The target is a bAvd-like domain-containing protein from bacteria, and the binder is a nanobody. The structures and the binding effects described here are all computed; nothing has been measured.

Target sequence: MSSGSIPTVYVQWETFLHWLLDRTEGFPKRLRFTLTSRIDNRALDVFERLVEARYSRDKINLLSAINRDLEILRLLLRIAHDRRALDHRAFDHATVQIDTTGRMIGGWLRQQRQRSNTR

Starting nanobody sequence: QVQLVESGGGSVQAGGSLRLSCAASGQTQKLRQMGWFRQAPGKEREGVAALLVFRGKQYYADSVKGRFTVSLDNAKNTVYLQMNSLKPEDTALYYCAATYRFFREALEAEFYDYWGQGTQVTVSA

Predicted complex (target, then binder):
Amino acid sequence: MSSGSIPTVYVQWETFLHWLLDRTEGFPKRLRFTLTSRIDNRALDVFERLVEARYSRDKINLLSAINRDLEILRLLLRIAHDRRALDHRAFDHATVQIDTTGRMIGGWLRQQRQRSNTR
Amino acid sequence: QVQLVESGGGSVQAGGSLRLSCAASGQTQKLRQMGWFRQAPGKEREGVAALLVFRGKQYYADSVKGRFTVSLDNAKNTVYLQMNSLKPEDTALYYCAATYRFFREALEAEFYDYWGQGTQVTVSA
Repeated sequence: MSSGSIPTVYVQWETFLHWLLDRTEGFPKRLRFTLTSRIDNRALDVFERLVEARYSRDKINLLSAINRDLEILRLLLRIAHDRRALDHRAFDHATVQIDTTGRMIGGWLRQQRQRSNTR
Repeated sequence: QVQLVESGGGSVQAGGSLRLSCAASGQTQKLRQMGWFRQAPGKEREGVAALLVFRGKQYYADSVKGRFTVSLDNAKNTVYLQMNSLKPEDTALYYCAATYRFFREALEAEFYDYWGQGTQVTVSA
């Protein structure tokens, strides 16, 4: 729709997901079955819901669920940073990518709600 | 629920090749990790090879690196194990396994929720 080369939310998240999985690979072994697993699997949940939202009639519910997932990821990544599994630069990068995704989801949600309001 | 059915086992001479297949059915869309395990008589089950469905990252036991290859055909929901340069010590019952979660210790059997019945591989000297 818009001009230019703005990436889709799917491309944005997929790029971030690759980066994040590389970072969590380096997490200390003592965190792998708790914090690391929660981060990895929550980020994969977002990816799968984005794929589903492309083709589903239930977009508003899926996008709302993604917003909740993003908030949970922010909290988990803060814990990872507090425990020194992520350095400050990596934590800042992740925050920027999650915030960017959140803005795209918010725009998509507004679009879908406007469509629901035109009866 | 997921059902896993292995096939392709058999007897070969040392140095030979076999290709195992594992067909997944049921609720396969949420599978995140699939793998191959083996158990010889009197031994504990051990991880052989596994992959992360999202990006095809492969994991191998040191004893099979360079000889075995794990792969996935998403369209057929089938994971394969190509076994080359087989040795008598590869003789075992081979199991396919799958789970809805991703764990970095991909060759640890305790993290897999679904298991096949196994297919026998026998390698003669």

Both chains are numbered sequentially from the first residue shown, so the nanobody numbers follow no antibody scheme. All substitutions are in the nanobody.

The target site is a helical surface of mixed character. Leu17, Leu21, Leu44 and Phe47 offer greasy patches, Glu25, Asp40, Asp45 and Glu48 supply negative charge, and Lys29 and Arg32 add positive charge. The starting nanobody, the first template, meets it with three loops. In CDR1, Arg32 pairs with target Asp45 and Glu48. In CDR2, Phe54 sits among the leucines and Phe47, beside Arg55. In CDR3, Arg101, Phe102, Arg104, Glu105 and Phe111 spread across the rest.

The first mutant carries R104G, in CDR3. Arg104 forms a salt bridge with target Asp40, hydrogen-bonds to Thr24 and the backbone of Leu21, and lies against Glu25 and Arg32. The predicted consequence of R104G for complex formation is a large loss, and the template stands. The model finds no reliable placement for this mutant, so its new contacts cannot be read. Glycine has no side chain to replace any of the arginine's contacts, which probably accounts for the loss.

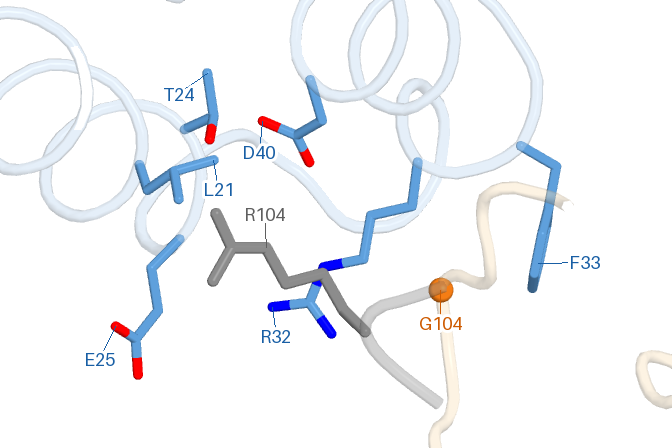
R104G modelled on the earlier design's pose, near target Leu21, Thr24, Glu25 and Asp40, with the old side chain gray, the new one orange and target residues blue. These views use one predicted model apiece and draw its polar contacts as dashes; the text counts only contacts that most of the models share.

The next mutant combines R32I + L52I. Arg32 forms salt bridges with target Asp45 and Glu48, hydrogen-bonds to Asn41 through both its side chain and its backbone, and packs against Leu44; Leu52, in CDR2, only grazes Leu21. Predicted binding under R32I + L52I is severely impaired, and the template is kept. Again no dependable pose emerges. Isoleucine cannot pair with the two acids, a likely contributor, though the substitutions are not separated.

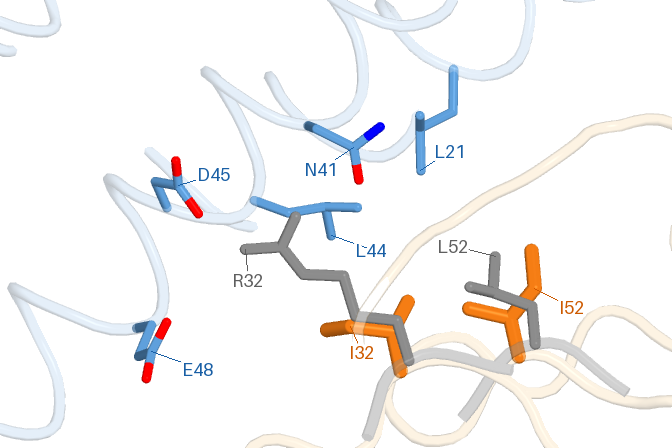
R32I + L52I, with target Leu21, Asn41, Leu44, Asp45 and Glu48.

F54S + R104L changes CDR2 and CDR3 together. Phe54 packs against target Leu17, His18, Leu21, Leu44 and Phe47, while Arg104 holds the polar and charged contacts already described. Set against the template, this mutant falls far short in the predictions and is dropped. Its pose is unreliable. Serine is too small and polar to fill a phenylalanine's place, and leucine cannot bond to Asp40; either change may be responsible.

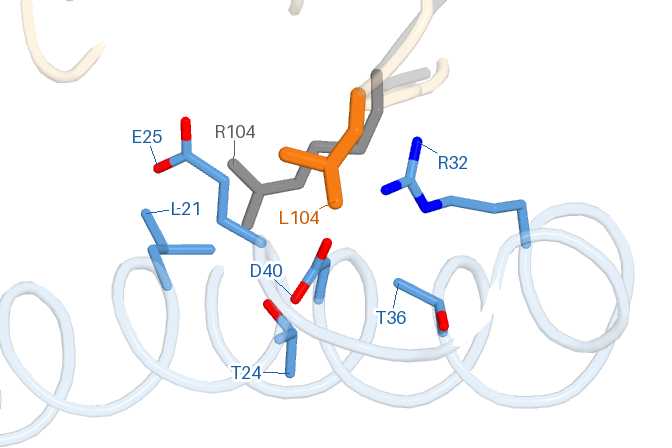
R104L, from the F54S + R104L mutant, with target Leu21, Thr24, Glu25 and Asp40.

R32Y + R104Y replaces both arginines with tyrosine, affecting the partners of Arg32 (Asn41, Leu44, Asp45 and Glu48) and those of Arg104 (Leu21, Thr24, Glu25, Arg32 and Asp40) on the target. The predicted effect on binding is strongly detrimental, and the template remains. No trustworthy arrangement is found. Tyrosine is aromatic and polar but uncharged, so the salt bridges to the acids cannot form; which position matters more is unresolved.

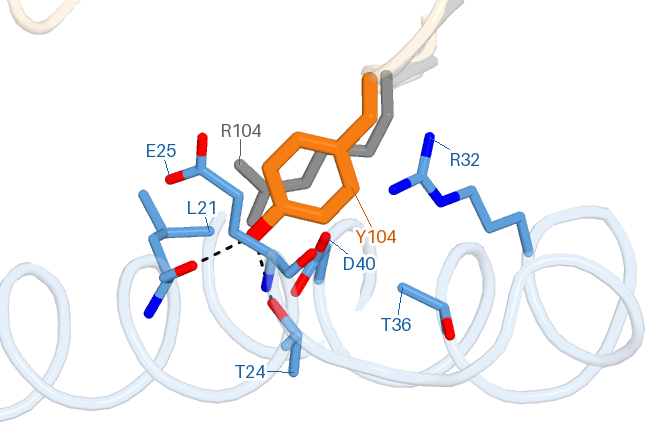
R104Y, from the R32Y + R104Y mutant, with target Leu21, Thr24, Glu25 and Asp40.

F54L + R104Y keeps a greasy residue at 54, where phenylalanine touches target Leu17, His18, Leu21, Leu44 and Phe47, and places tyrosine at 104, where arginine bonds to Asp40 and Thr24. The nanobody bearing this pair is predicted to engage the target much less tightly than the template, which is retained. With no confident placement, the cause stays open. The loss of charge at 104 is one candidate, the smaller side chain at 54 another.

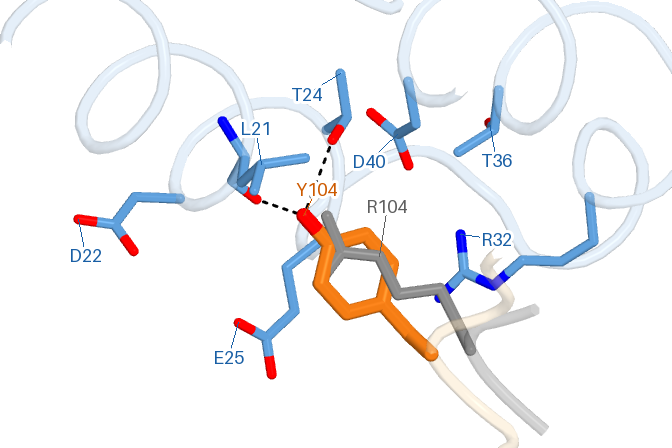
R104Y, from the F54L + R104Y mutant, with target Leu21, Asp22, Thr24, Glu25 and Asp40.

R104H returns to position 104 alone, where arginine still contacts target Leu21, Thr24, Glu25, Arg32 and Asp40. Introduced into the nanobody, R104H gives an improved predicted affinity and is carried forward. His104 hydrogen-bonds to Thr24 and Asp40, its backbone bonds to Glu25, and it packs against Leu21, Thr24 and Glu25. Histidine probably suits the spot because it is polar enough for Thr24 and Asp40 yet flat enough to pack, although the contacts do not show why it surpasses arginine.

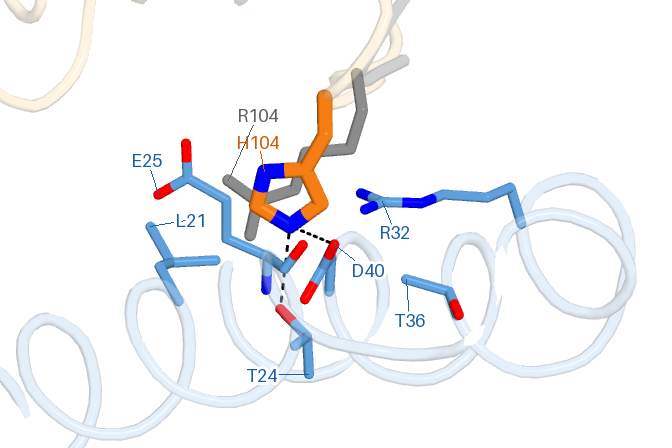
R104H, with target Leu21, Thr24, Glu25 and Asp40.

F102Y adds a hydroxyl to a CDR3 ring. Phe102 packs against target Leu21, Asp40 and Leu44, and its backbone hydrogen-bonds to Asn41. The predicted consequence of F102Y for complex formation is a loss, so the template, now with His104, is unchanged. Tyr102 keeps every one of these contacts, so they do not explain the result; a cost of burying the extra hydroxyl is possible.

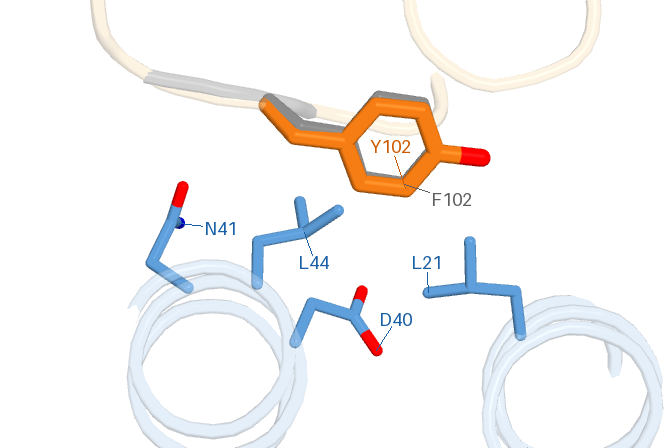
F102Y, with target Leu21, Asp40, Asn41 and Leu44.

R101N shortens another CDR3 side chain. In the template, Arg101 makes only marginal contact with target Ser37 and Asn41. Predicted binding under R101N is impaired, and arginine stays. Asn101 retains a marginal contact with Asn41 alone. The shorter side chain probably gives up reach, though so slight a contact is thin evidence.

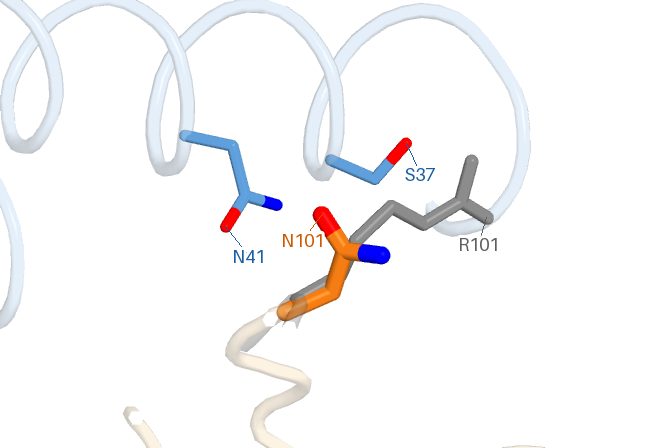
R101N, with target Ser37 and Asn41.

F111H addresses the far end of CDR3, where Phe111 packs against target Phe33. In the predictions this mutant matches the template, and the substitution is not adopted. His111 has no steady contact with the target. The aromatic contact with Phe33 therefore seems to contribute little.

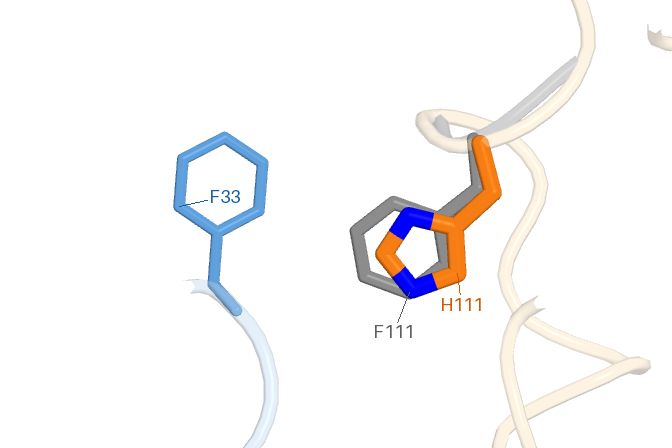
F111H, with target Phe33.

F111V tests a smaller, nonpolar residue at the same position, in place of the phenylalanine that touches Phe33. The predicted effect of F111V on binding is favorable, and Val111 joins the template. Valine itself makes no steady contact. Around it, nanobody Glu110 gains a salt bridge with target Arg32 while Glu105 loses its own, and His104 bonds to the backbone of Leu21. These shifts do not clearly explain the gain.

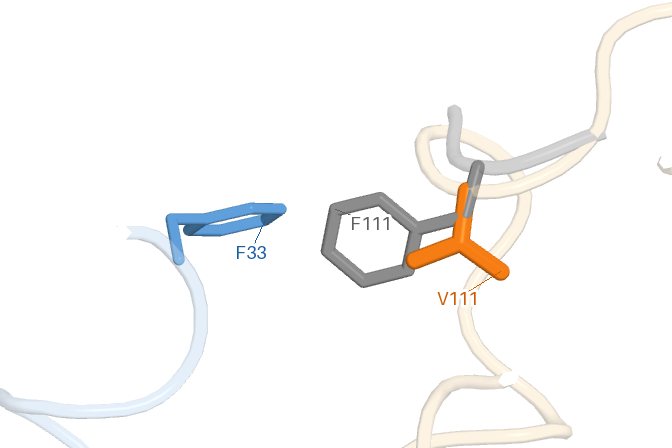
F111V, with target Phe33.

F103Y adds a hydroxyl to a CDR3 phenylalanine that packs against target Phe33 and Ser37. The nanobody bearing F103Y is predicted to engage the target as tightly as the template does, and Phe103 is kept. Tyr103 packs against the same two residues. The hydroxyl appears to be tolerated here without adding anything.

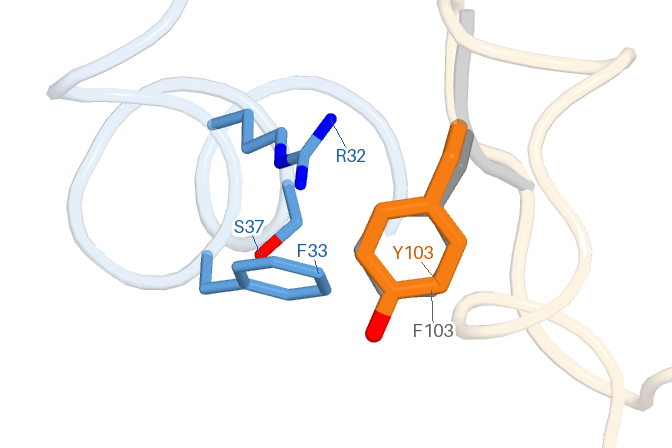
F103Y, with target Arg32, Phe33 and Ser37.

R32V isolates the CDR1 arginine, with its salt bridges to target Asp45 and Glu48, its hydrogen bonds to Asn41 and its packing on Leu44. Introduced into the nanobody, R32V gives a compromised predicted affinity, and Arg32 remains. Val32 has no steady contact, and Phe54 no longer packs against His18. A nonpolar side chain cannot answer the two acids, the likeliest reason for the loss.

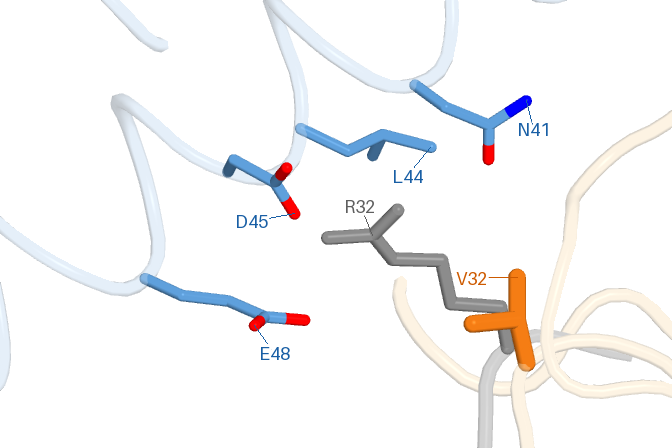
R32V, with target Asn41, Leu44, Asp45 and Glu48.

R55L + E110L exchanges two charged residues for leucine. Arg55 forms a salt bridge with target Asp22 and contacts His18; Glu110 pairs with Arg32 and packs on Phe33. The predicted consequence for complex formation is a gain, and both leucines enter the template. Leu55 now packs against Leu17, Leu44 and Phe47, and Leu110 keeps to Phe33. Greasy side chains plausibly suit these neighbors better, but the pair does not show which leucine helps.

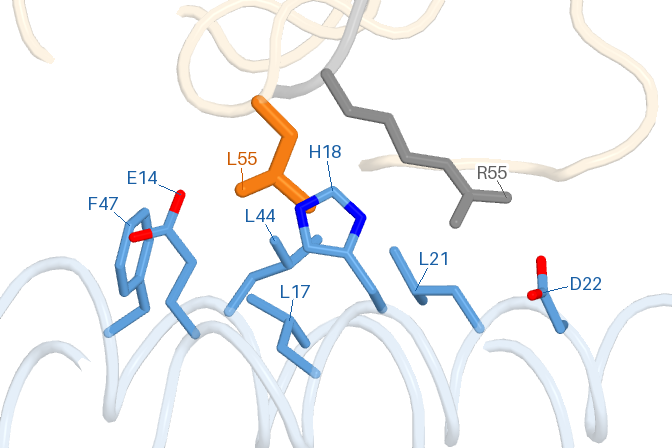
R55L, from the R55L + E110L mutant, with target Leu17, His18, Asp22, Leu44 and Phe47.

R32Q + F102Y joins two positions already examined: Arg32, bound to target Asn41, Leu44, Asp45 and Glu48, and Phe102, packed on Leu21, Asp40 and Leu44. Predicted binding is severely impaired, and the template stands. Gln32 keeps only a hydrogen bond to Glu48, whereas Tyr102 retains its predecessor's contacts. Glutamine is polar but uncharged, so the lost salt bridges probably contribute, alongside whatever Tyr102 costs.

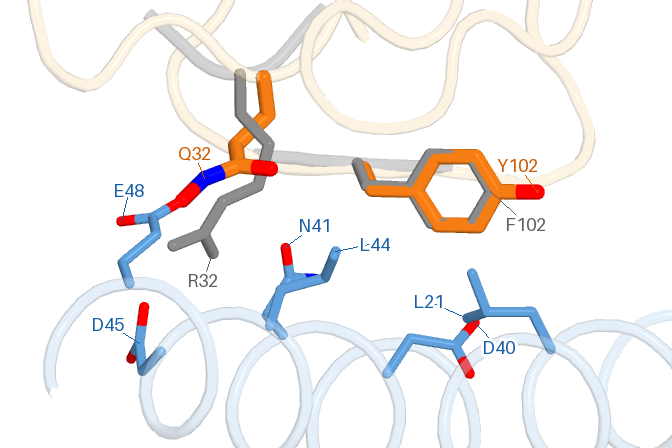
R32Q + F102Y, with target Leu21, Asp40, Asn41, Leu44, Asp45 and Glu48.

L52F + T99N pairs a CDR2 change with one in CDR3. Leu52 only brushes target Leu21 and Leu44, and Thr99 has no steady contact. Against the template, this mutant comes out ahead in the predictions, and both substitutions are carried forward. Phe52 packs firmly on Leu21 and Leu44, while Asn99 still touches nothing steadily. The larger ring probably covers more of the greasy surface, though a share for Asn99 cannot be excluded.

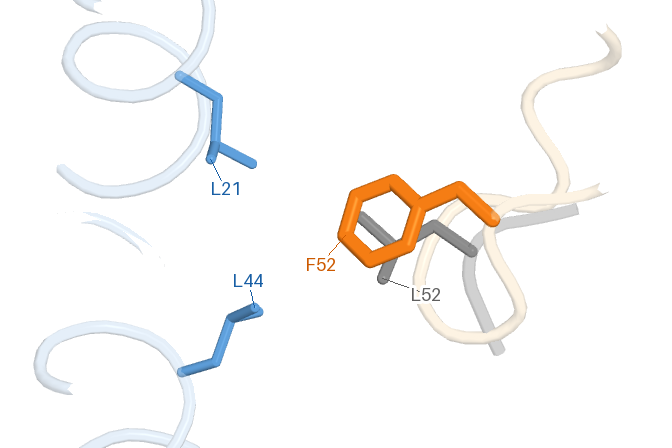
L52F, from the L52F + T99N mutant, with target Leu21 and Leu44.

F54Y + F102H makes two aromatic positions more polar. Phe54 packs on target Leu17, Leu44 and Phe47; Phe102 packs on Leu21, with its backbone bonded to Asn41. The predicted effect on binding is detrimental, and neither substitution is adopted. Tyr54 loses Leu17, and His102 trades Leu21 for Asp40 while keeping the backbone bond. Lost contact with the leucines fits the result, but the two changes are not separated.

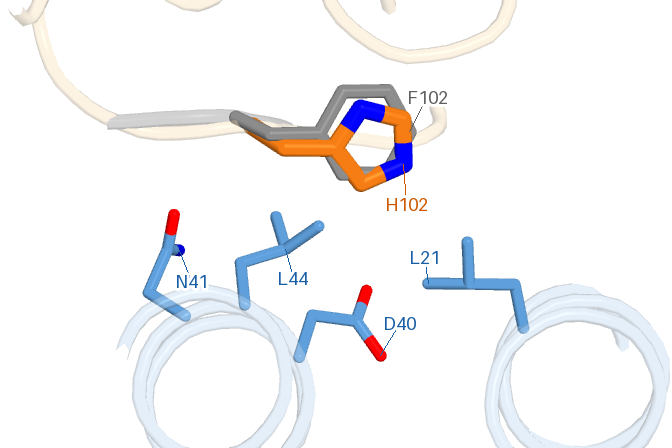
F102H, from the F54Y + F102H mutant, with target Leu21, Asp40, Asn41 and Leu44.

The best design is therefore the template carrying L52F, R55L, T99N, R104H, E110L and F111V, and it is predicted to bind far better than the starting nanobody.

Final nanobody sequence: QVQLVESGGGSVQAGGSLRLSCAASGQTQKLRQMGWFRQAPGKEREGVAALFVFLGKQYYADSVKGRFTVSLDNAKNTVYLQMNSLKPEDTALYYCAANYRFFHEALEALVYDYWGQGTQVTVSA

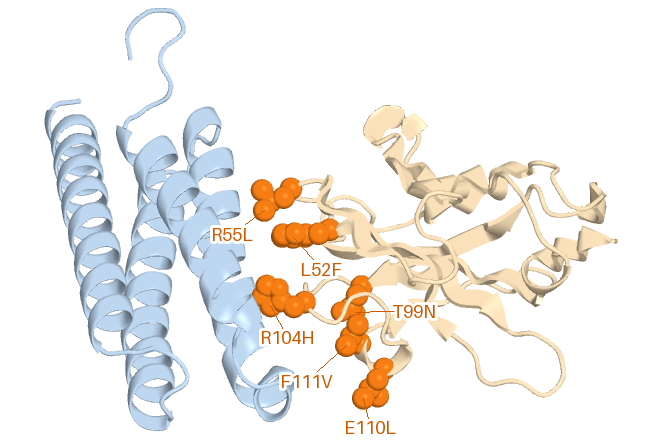
The whole final complex, with the target pale blue, the nanobody pale orange and the side chains that differ from the start shown as orange spheres.

What does this target want from a binder? The predictions favor a positive charge facing Asp45 and Glu48. Arg32 fills that role, and valine alone weakens predicted binding, while isoleucine, tyrosine and glutamine appear only in losing combinations. Beside Asp40 and Thr24, histidine at 104 is favored over arginine; glycine alone is strongly disfavored, and leucine and tyrosine fail in company with other changes.

Over Leu17, Leu21, Leu44 and Phe47, the predictions favor greasy side chains: Phe54, Phe52 and Leu55. The evidence for each comes from paired substitutions, so it is suggestive rather than settled. Phe102 is best left alone, since tyrosine costs predicted affinity even with its contacts intact. Arg101 also merits keeping, despite its modest contacts.

Near Phe33 the demands are looser. Position 103 accepts tyrosine without benefit, and position 111 accepts histidine but prefers valine; leucine at 110 arrives only alongside Leu55. The main things to avoid are removing the charge at 32, emptying position 104 and adding polarity at 102.